Substitutions in a nanobody against a DUF2789 protein

The target was a DUF2789 domain-containing protein from Pseudomonadota: MDTATRDLNTLFDQLGLASSDHDIEDFIHQHGGTLADSMHLHQAPFWNESQSKFLVEAVREDAEWAETVDTLSALLRH

Starting nanobody, numbered sequentially along the chain: QVQLVETGGGLVQAGGSLRLSCAASGNIFSINVMGWFRQAPGKQRELVAAIARGGFKLYADSVKGRFTISRDNTKGSVYLQMNSLKPEDTAVYYCAATVYDGGRSEFKYWGRGTQVTVSS

Predicted starting complex, target first:
Amino acid sequence: MDTATRDLNTLFDQLGLASSDHDIEDFIHQHGGTLADSMHLHQAPFWNESQSKFLVEAVREDAEWAETVDTLSALLRH
Amino acid sequence: QVQLVETGGGLVQAGGSLRLSCAASGNIFSINVMGWFRQAPGKQRELVAAIARGGFKLYADSVKGRFTISRDNTKGSVYLQMNSLKPEDTAVYYCAATVYDGGRSEFKYWGRGTQVTVSS
Repeated sequence: MDTATRDLNTLFDQLGLASSDHDIEDFIHQHGGTLADSMHLHQAPFWNESQSKFLVEAVREDAEWAETVDTLSALLRH
Repeated sequence: QVQLVETGGGLVQAGGSLRLSCAASGNIFSINVMGWFRQAPGKQRELVAAIARGGFKLYADSVKGRFTISRDNTKGSVYLQMNSLKPEDTAVYYCAATVYDGGRSEFKYWGRGTQVTVSS
């Protein structure tokens, strides 16, 4: 199994969410528009505390996760 | 700083195809997500397709199966292949890009747009 990449599918796995491309698309559809312009992704109301903490640490401590978290942020703000 | 320039728009008959291209210049390695938006007269601008640096693709439901987004990360280029075009696809199409912003990333850079007109 090749799971070395820090992509959106793996991010969703780490967050304990359904993680296929379709699941990710559904998540973006369901929650799109809930992020205010200045809100960080980890601040969104649909995360539990553990998920929010993971996102903060990922952005601060891992450049590969930071790219993927920013990708999700951008897609949710469209 | 990033600049985006679209090409490939034009007039095409329904059922036809067009390929849009967008060239980025400037700090292209800071770009994370690239995408295509469109705006028809009297309507809000809407996302058509987006592609992340890592390859994840998102499409609007109305174009899924007909449009294909792709990108060349080394050139900073993004492309939209539009097949089976319909009159409702008529709009100005804008290339847009995000740069990394610590969990607040949004589509910040925009091209001037290219007109696509689909005649019946």

All structures and substitution effects were inferred from computational predictions, and none was measured.

The first design made D101K in the nanobody's CDR3, where Asp101 hydrogen-bonded through its backbone to target Asp70. Predicted binding was unchanged. Lysine kept that bond, which probably explains why reversing the charge mattered so little. The starting sequence remained the current lead.

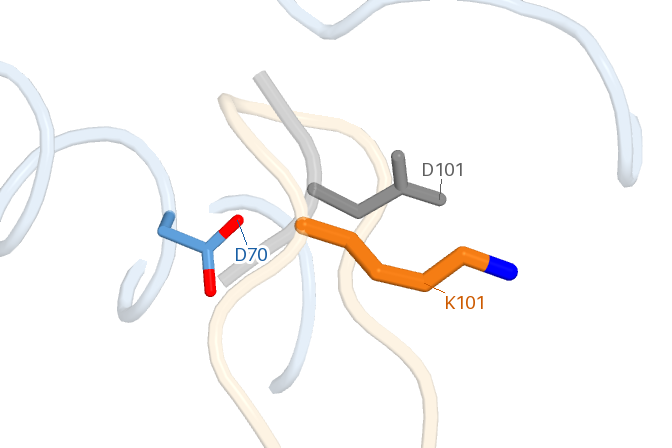
D101K beside target Asp70, with the old side chain gray, the new one orange and target residues blue. In every panel, a dashed line is a polar contact in that particular model; only those that persist from model to model count as bonds in the text.

Next came F56I+R104A+E106D+F107H. Phe56 in CDR2 lay against target Leu8, Asp21, Ile24, Ile28 and Leu75. In CDR3, Arg104 contacted target His40 and Arg77, Glu106 sat against Arg77 near the like-charged Asp37, and Phe107 grazed Ala74 and His78. The design underperformed in silico and was dropped. Asp106 gained a salt bridge to target Arg77, but Ile56 lost Ile28, and neither Ala104 nor His107 held a steady contact. Reduced packing may have been responsible, though no single substitution could be blamed.

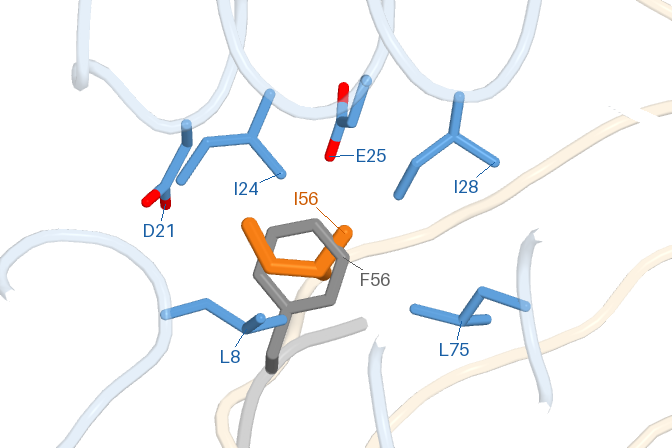
F56I with target Leu8, Asp21, Ile24, Ile28 and Leu75.

R104G removed the side chain resting on target His40, at a position whose backbone bonded to target Arg77. It was predicted to be harmless but was not kept. Glycine only skimmed the target, suggesting that the arginine's contacts were dispensable.

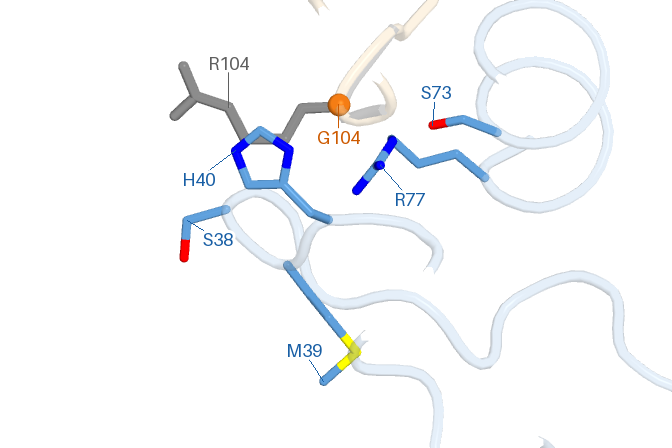
R104G near target His40, Ser73 and Arg77.

In A52T+Y100F, CDR2's Ala52 had touched target Thr71, while CDR3's Tyr100 had lain against Glu67 and Asp70 and hydrogen-bonded to Glu67. Predicted affinity held level, so the current lead stayed. Thr52 still met Thr71, and Phe100 retained only the Glu67 packing. Extra contacts from nanobody Phe56 and Leu58 may have offset the losses.

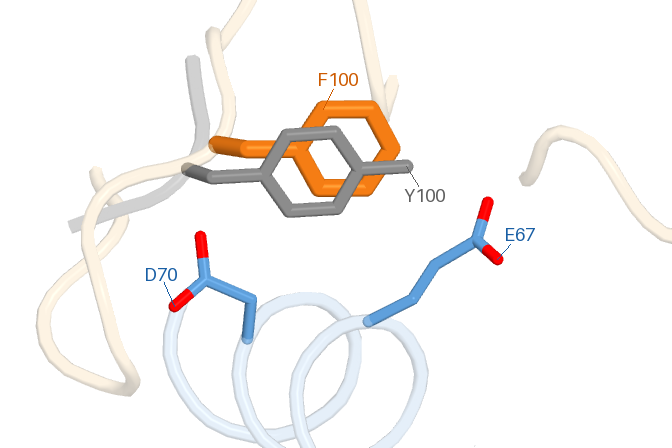
Y100F beside target Glu67 and Asp70.

R53V+Y100F removed the same tyrosine hydroxyl and replaced CDR2's Arg53, which only brushed target Glu67. Predicted binding was again unchanged, and neither substitution was retained. Val53 settled against Glu67, and Phe100 against Glu67 and Asp70. Both phenylalanine designs suggested that the hydroxyl's hydrogen bond contributed little.

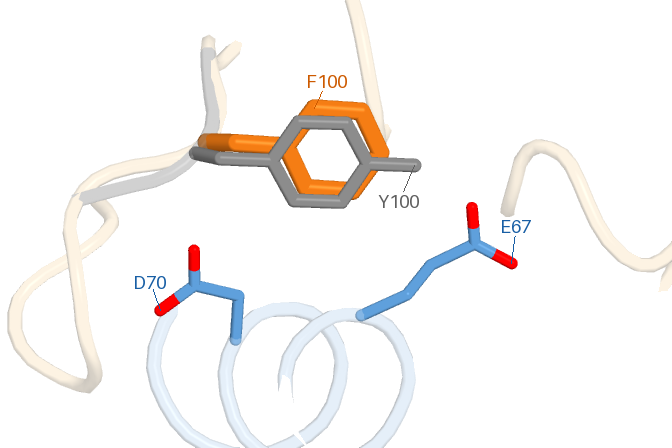
Y100F from the R53V+Y100F design, with target Glu67 and Asp70.

G102Q added a side chain to a CDR3 glycine whose backbone bonded to target His40 and Asp70. It performed on a par with the current lead in silico and was set aside. Glutamine preserved both bonds, so the position apparently did not need glycine's flexibility.

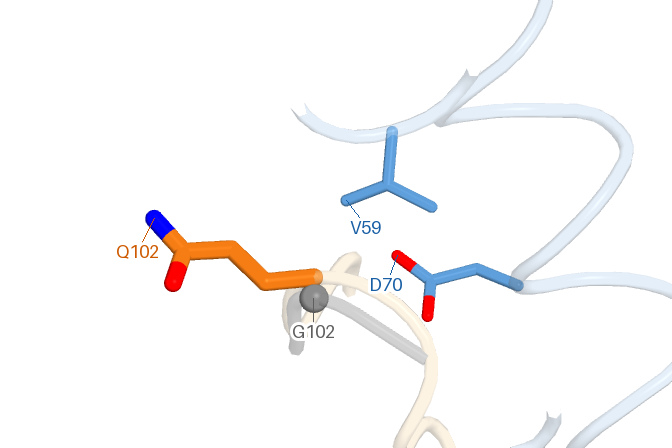
G102Q with target Val59 and Asp70.

A52N+F56Y put polar groups at Ala52, next to target Thr71, and Phe56, in the largely hydrophobic patch around target Leu8, Ile24, Ile28 and Leu75. Predicted affinity stayed about the same, leaving the current lead in place. Asn52 hydrogen-bonded to Thr71, whereas Tyr56 kept only Leu8 and Leu75. New polar contacts may have balanced the lost packing.

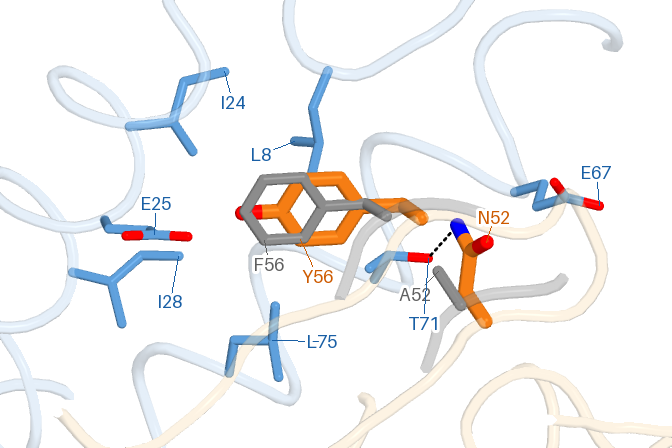
F56Y and A52N with target Leu8, Ile24, Ile28, Thr71 and Leu75.

G103E+S105A changed two CDR3 residues. Gly103 made backbone hydrogen bonds to target Leu41, Asp70, Ser73 and Arg77. Ser105 rested on Asp70, with backbone bonds to Ser73, Ala74 and Arg77. Predicted affinity increased greatly, and this design became the current lead. Glu103 reached along target His40, Leu41 and His42, hydrogen-bonding to the His42 side chain and the backbones of Leu41 and His42. Ala105 kept the backbone bonds and added packing against Ala74. A carboxylate suits a site lined with hydrogen-bond donors, and a methyl group suits a snug nonpolar contact, but their separate contributions were not isolated.

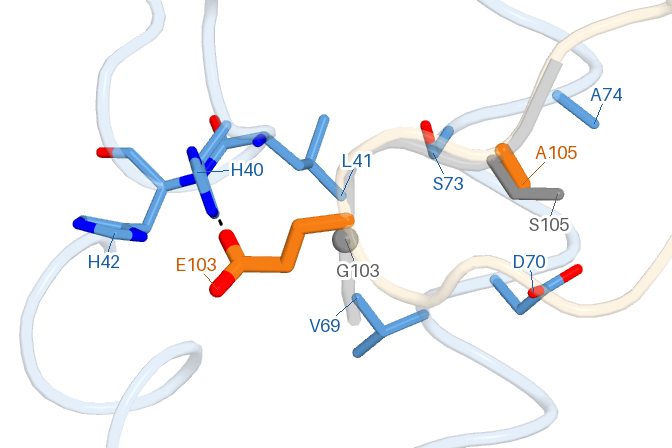
G103E and S105A with target His40, Leu41, His42, Asp70, Ser73 and Ala74.

G54R replaced a CDR2 glycine that had no steady contact with the target. Predicted binding was improved, and the substitution joined the current lead. Arg54 lay against target Glu67 and hydrogen-bonded to Thr68 and the Arg6 backbone. A long, positive side chain probably helped by reaching an acidic surface that glycine left unused.

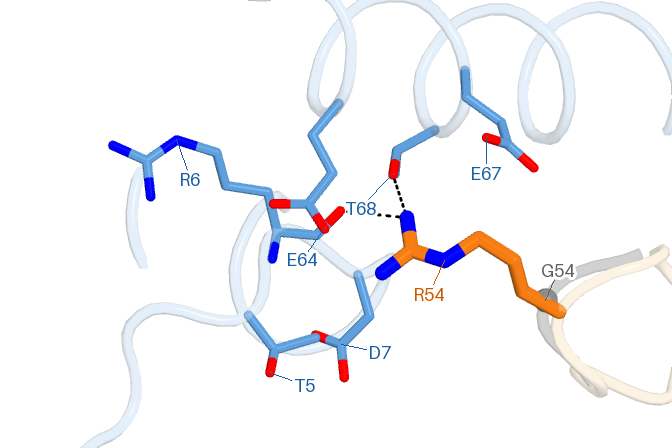
G54R with target Arg6, Asp7, Glu64, Glu67 and Thr68.

A105F enlarged the alanine that sat against target Asp70 and Ala74 and made backbone bonds to Ser73, Ala74 and Arg77. The result was a far poorer predicted binder and was discarded. Phe105 retained contact with Asp70 but lost all those bonds. The ring likely pushed the loop away from a target helix that had accommodated serine and alanine.

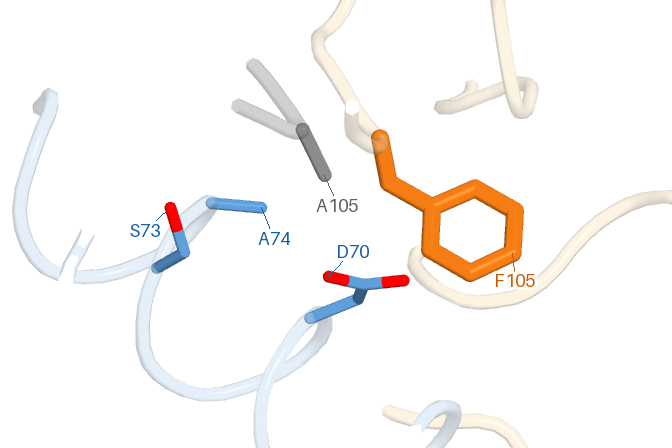
A105F against target Asp70, Ser73 and Ala74.

R54N+E103L replaced the arginine contacting target Arg6, Glu67 and Thr68, and the glutamate bonded to target Leu41 and His42. Predicted affinity decreased, so both original residues stayed. Asn54 merely grazed target Asp7. Leu103 kept its backbone bonds and gained hydrophobic contact with target Leu55, Val56 and Val59, but could not make the carboxylate's hydrogen bonds. Losing the arginine might alone explain the decline, so leucine's effect remained uncertain.

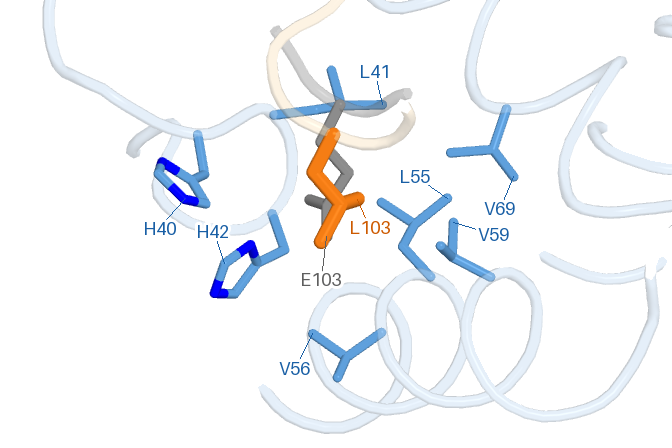
E103L with target His40, Leu41, His42, Leu55, Val56 and Val59.

Y100R exchanged the tyrosine that by then touched and hydrogen-bonded to target Glu67. It was predicted to be harmful and was not adopted. Arg100 and nanobody Arg53 both formed salt bridges with Glu67, while nanobody Arg54 lost its bond to target Thr68. Several arginines may have been competing around one carboxylate, though the contacts did not clearly explain the decline.

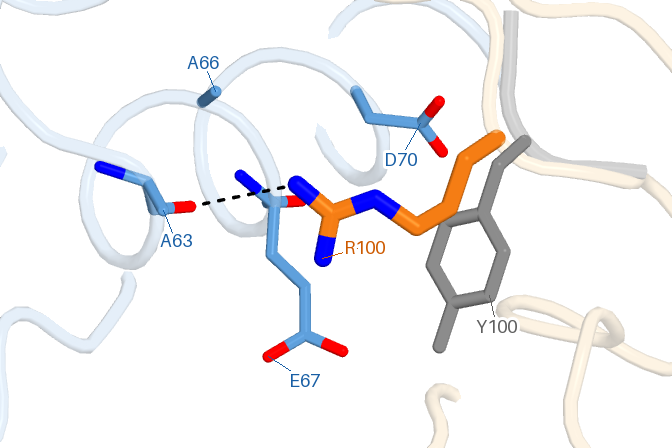
Y100R with target Ala63, Ala66, Glu67 and Asp70.

F29D altered a CDR1 phenylalanine with no stable target contact. Predicted binding was unchanged, and the current lead stood. Aspartate made no contact either, as expected for a position outside the interface.

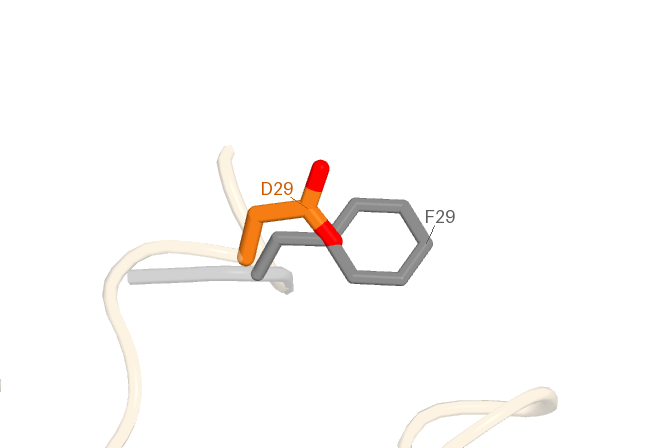
F29D, with no target residue close enough to be drawn.

N32I+A52T+Y100R+G102N touched all three CDRs. Asn32 had hydrogen-bonded to target Asp70 and Thr71, Ala52 had brushed Thr71, Tyr100 had engaged Glu67, and the Gly102 backbone had bonded to Asp70. The design outperformed the current lead in silico and replaced it. Ile32 lay against target Glu67 and Asp70, Thr52 met Thr71 more fully, and Asn102 kept the backbone bond. Arg100 now touched Ala66 and Glu67 and formed its salt bridge with Asp70, while nanobody Arg53 paired with Glu67 and Arg54 with Glu64. Giving each arginine its own acidic partner could explain the contrast with Y100R alone, although no one substitution could be credited.

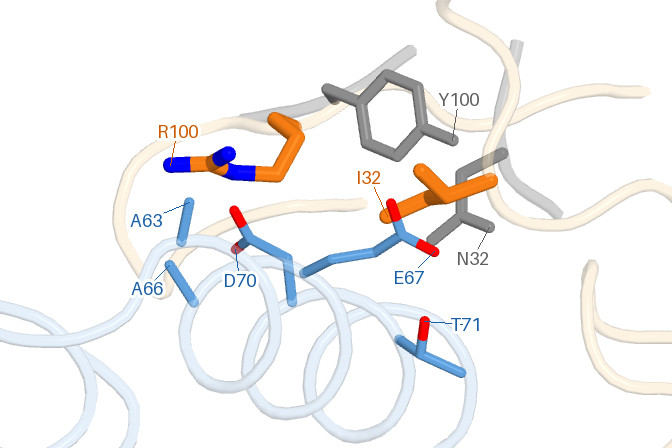
Y100R and N32I with target Ala66, Glu67, Asp70 and Thr71.

F56W+R104I changed Phe56, in its patch around target Leu8 and Ile24, and Arg104, which now lay along target Ser38, Met39 and His40. The pair was predicted to be harmless but was not carried forward. Trp56 covered much the same surface and hydrogen-bonded to target Asp21. Ile104 touched His40 and Arg77 and preserved a backbone bond to Asp70. Both sites seemed to accept alternative packing.

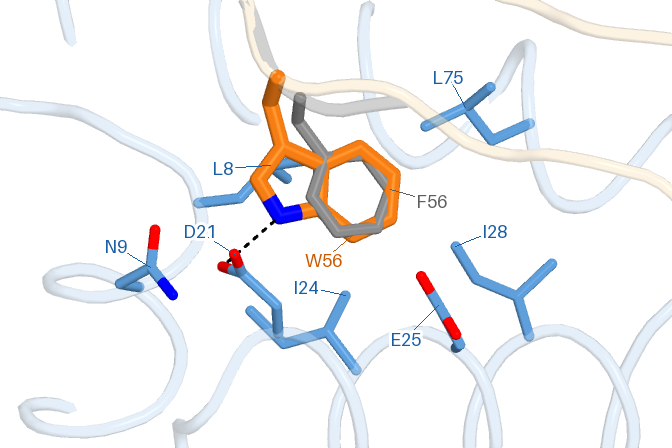
F56W with target Leu8, Asp21, Ile24, Glu25, Ile28 and Leu75.

K57L replaced a CDR2 lysine in only faint contact with target Glu25. Predicted affinity was essentially the same, and lysine stayed. Leucine was equally peripheral, suggesting that the charge had done little.

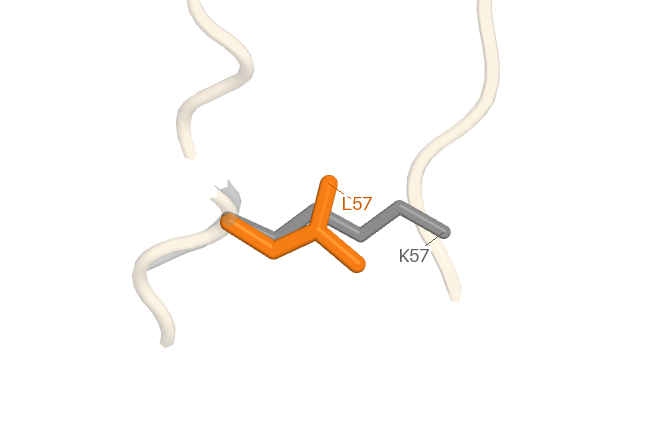
K57L, with no target residue near enough to be shown.

T98L enlarged a CDR3 threonine resting against target Ala74. Predicted binding was sharply reduced, and the design was dropped. Leu98 still touched Ala74, but nanobody Ile32, Asp101 and Asn102 all lost their contacts with target Asp70. The longer side chain probably acted as a wedge between the loops and the helix.

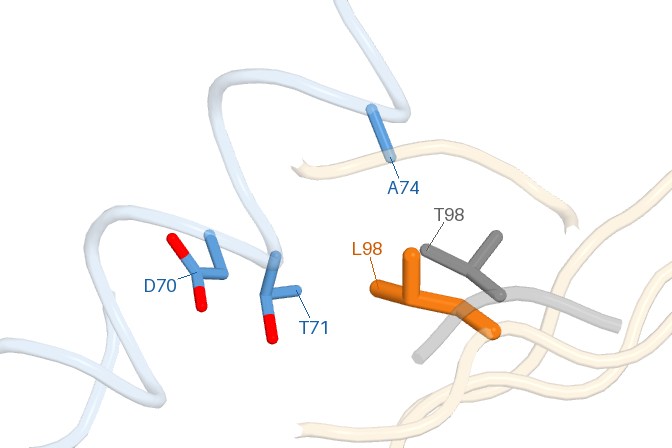
T98L with target Asp70, Thr71 and Ala74.

R53S+R54K+Y59K+D101I replaced Arg53, paired with target Glu67, and Arg54, which touched Asp7 and paired with Glu64. It also changed Tyr59, which grazed target His29, and Asp101, whose backbone bonded to Asp70. The design underperformed badly in silico and was discarded. Lys54 preserved the arginine's contacts and Lys59 stayed marginal, but Ser53 offered Glu67 only a hydrogen bond and Ile101 lost the Asp70 bond. Those losses were plausible causes, although Val53 and Lys101 had been tolerated in earlier backgrounds.

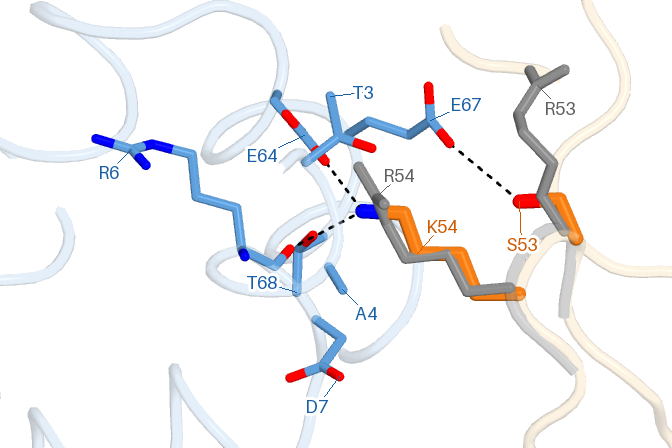
R54K and R53S with target Asp7, Glu64, Glu67 and Thr68.

The best design overall carried N32I+A52T+G54R+Y100R+G102N+G103E+S105A. It was a far better predicted binder than the starting nanobody, with a confidently modelled interface.

Its sequence: QVQLVETGGGLVQAGGSLRLSCAASGNIFSIIVMGWFRQAPGKQRELVAAITRRGFKLYADSVKGRFTISRDNTKGSVYLQMNSLKPEDTAVYYCAATVRDNERAEFKYWGRGTQVTVSS

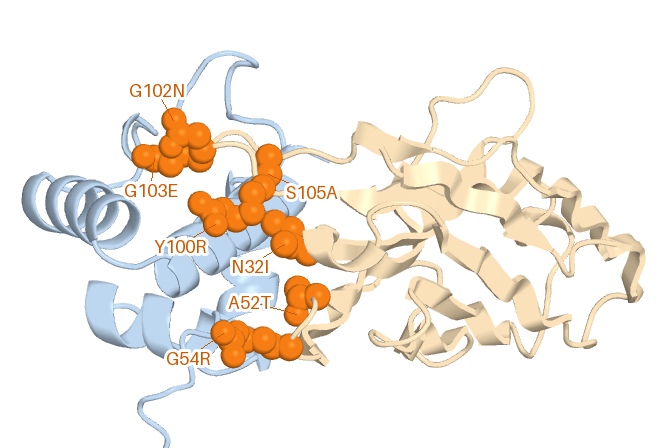
The final complex, with the target pale blue, the nanobody pale orange and side chains that differ from the start as orange spheres.

The predictions favored a CDR3 held close to the target helix bearing Asp70, Ser73 and Ala74, with backbone hydrogen bonds from nanobody positions 101 to 105. That meant small side chains at 98 and 105, such as threonine and alanine. The largest predicted gain paired Ala105 with Glu103, which reached the donors at target Leu41 and His42.

They also favored arginine at nanobody position 54, facing the target's acidic surface. In the best design, Arg53, Arg54 and Arg100 each had a separate carboxylate, with Ile32 and Thr52 packed alongside. Aromatic residues at 56 suited the target's Leu8, Ile24, Ile28 and Leu75 patch, while positions 29, 57, 102 and 104 looked permissive. The changes to avoid, according to the predictions, were extra bulk at 98 or 105, arginine at 100 without supporting substitutions, and combinations that gave up the polar contacts at 54 and 103 or the backbone bonds to target Asp70.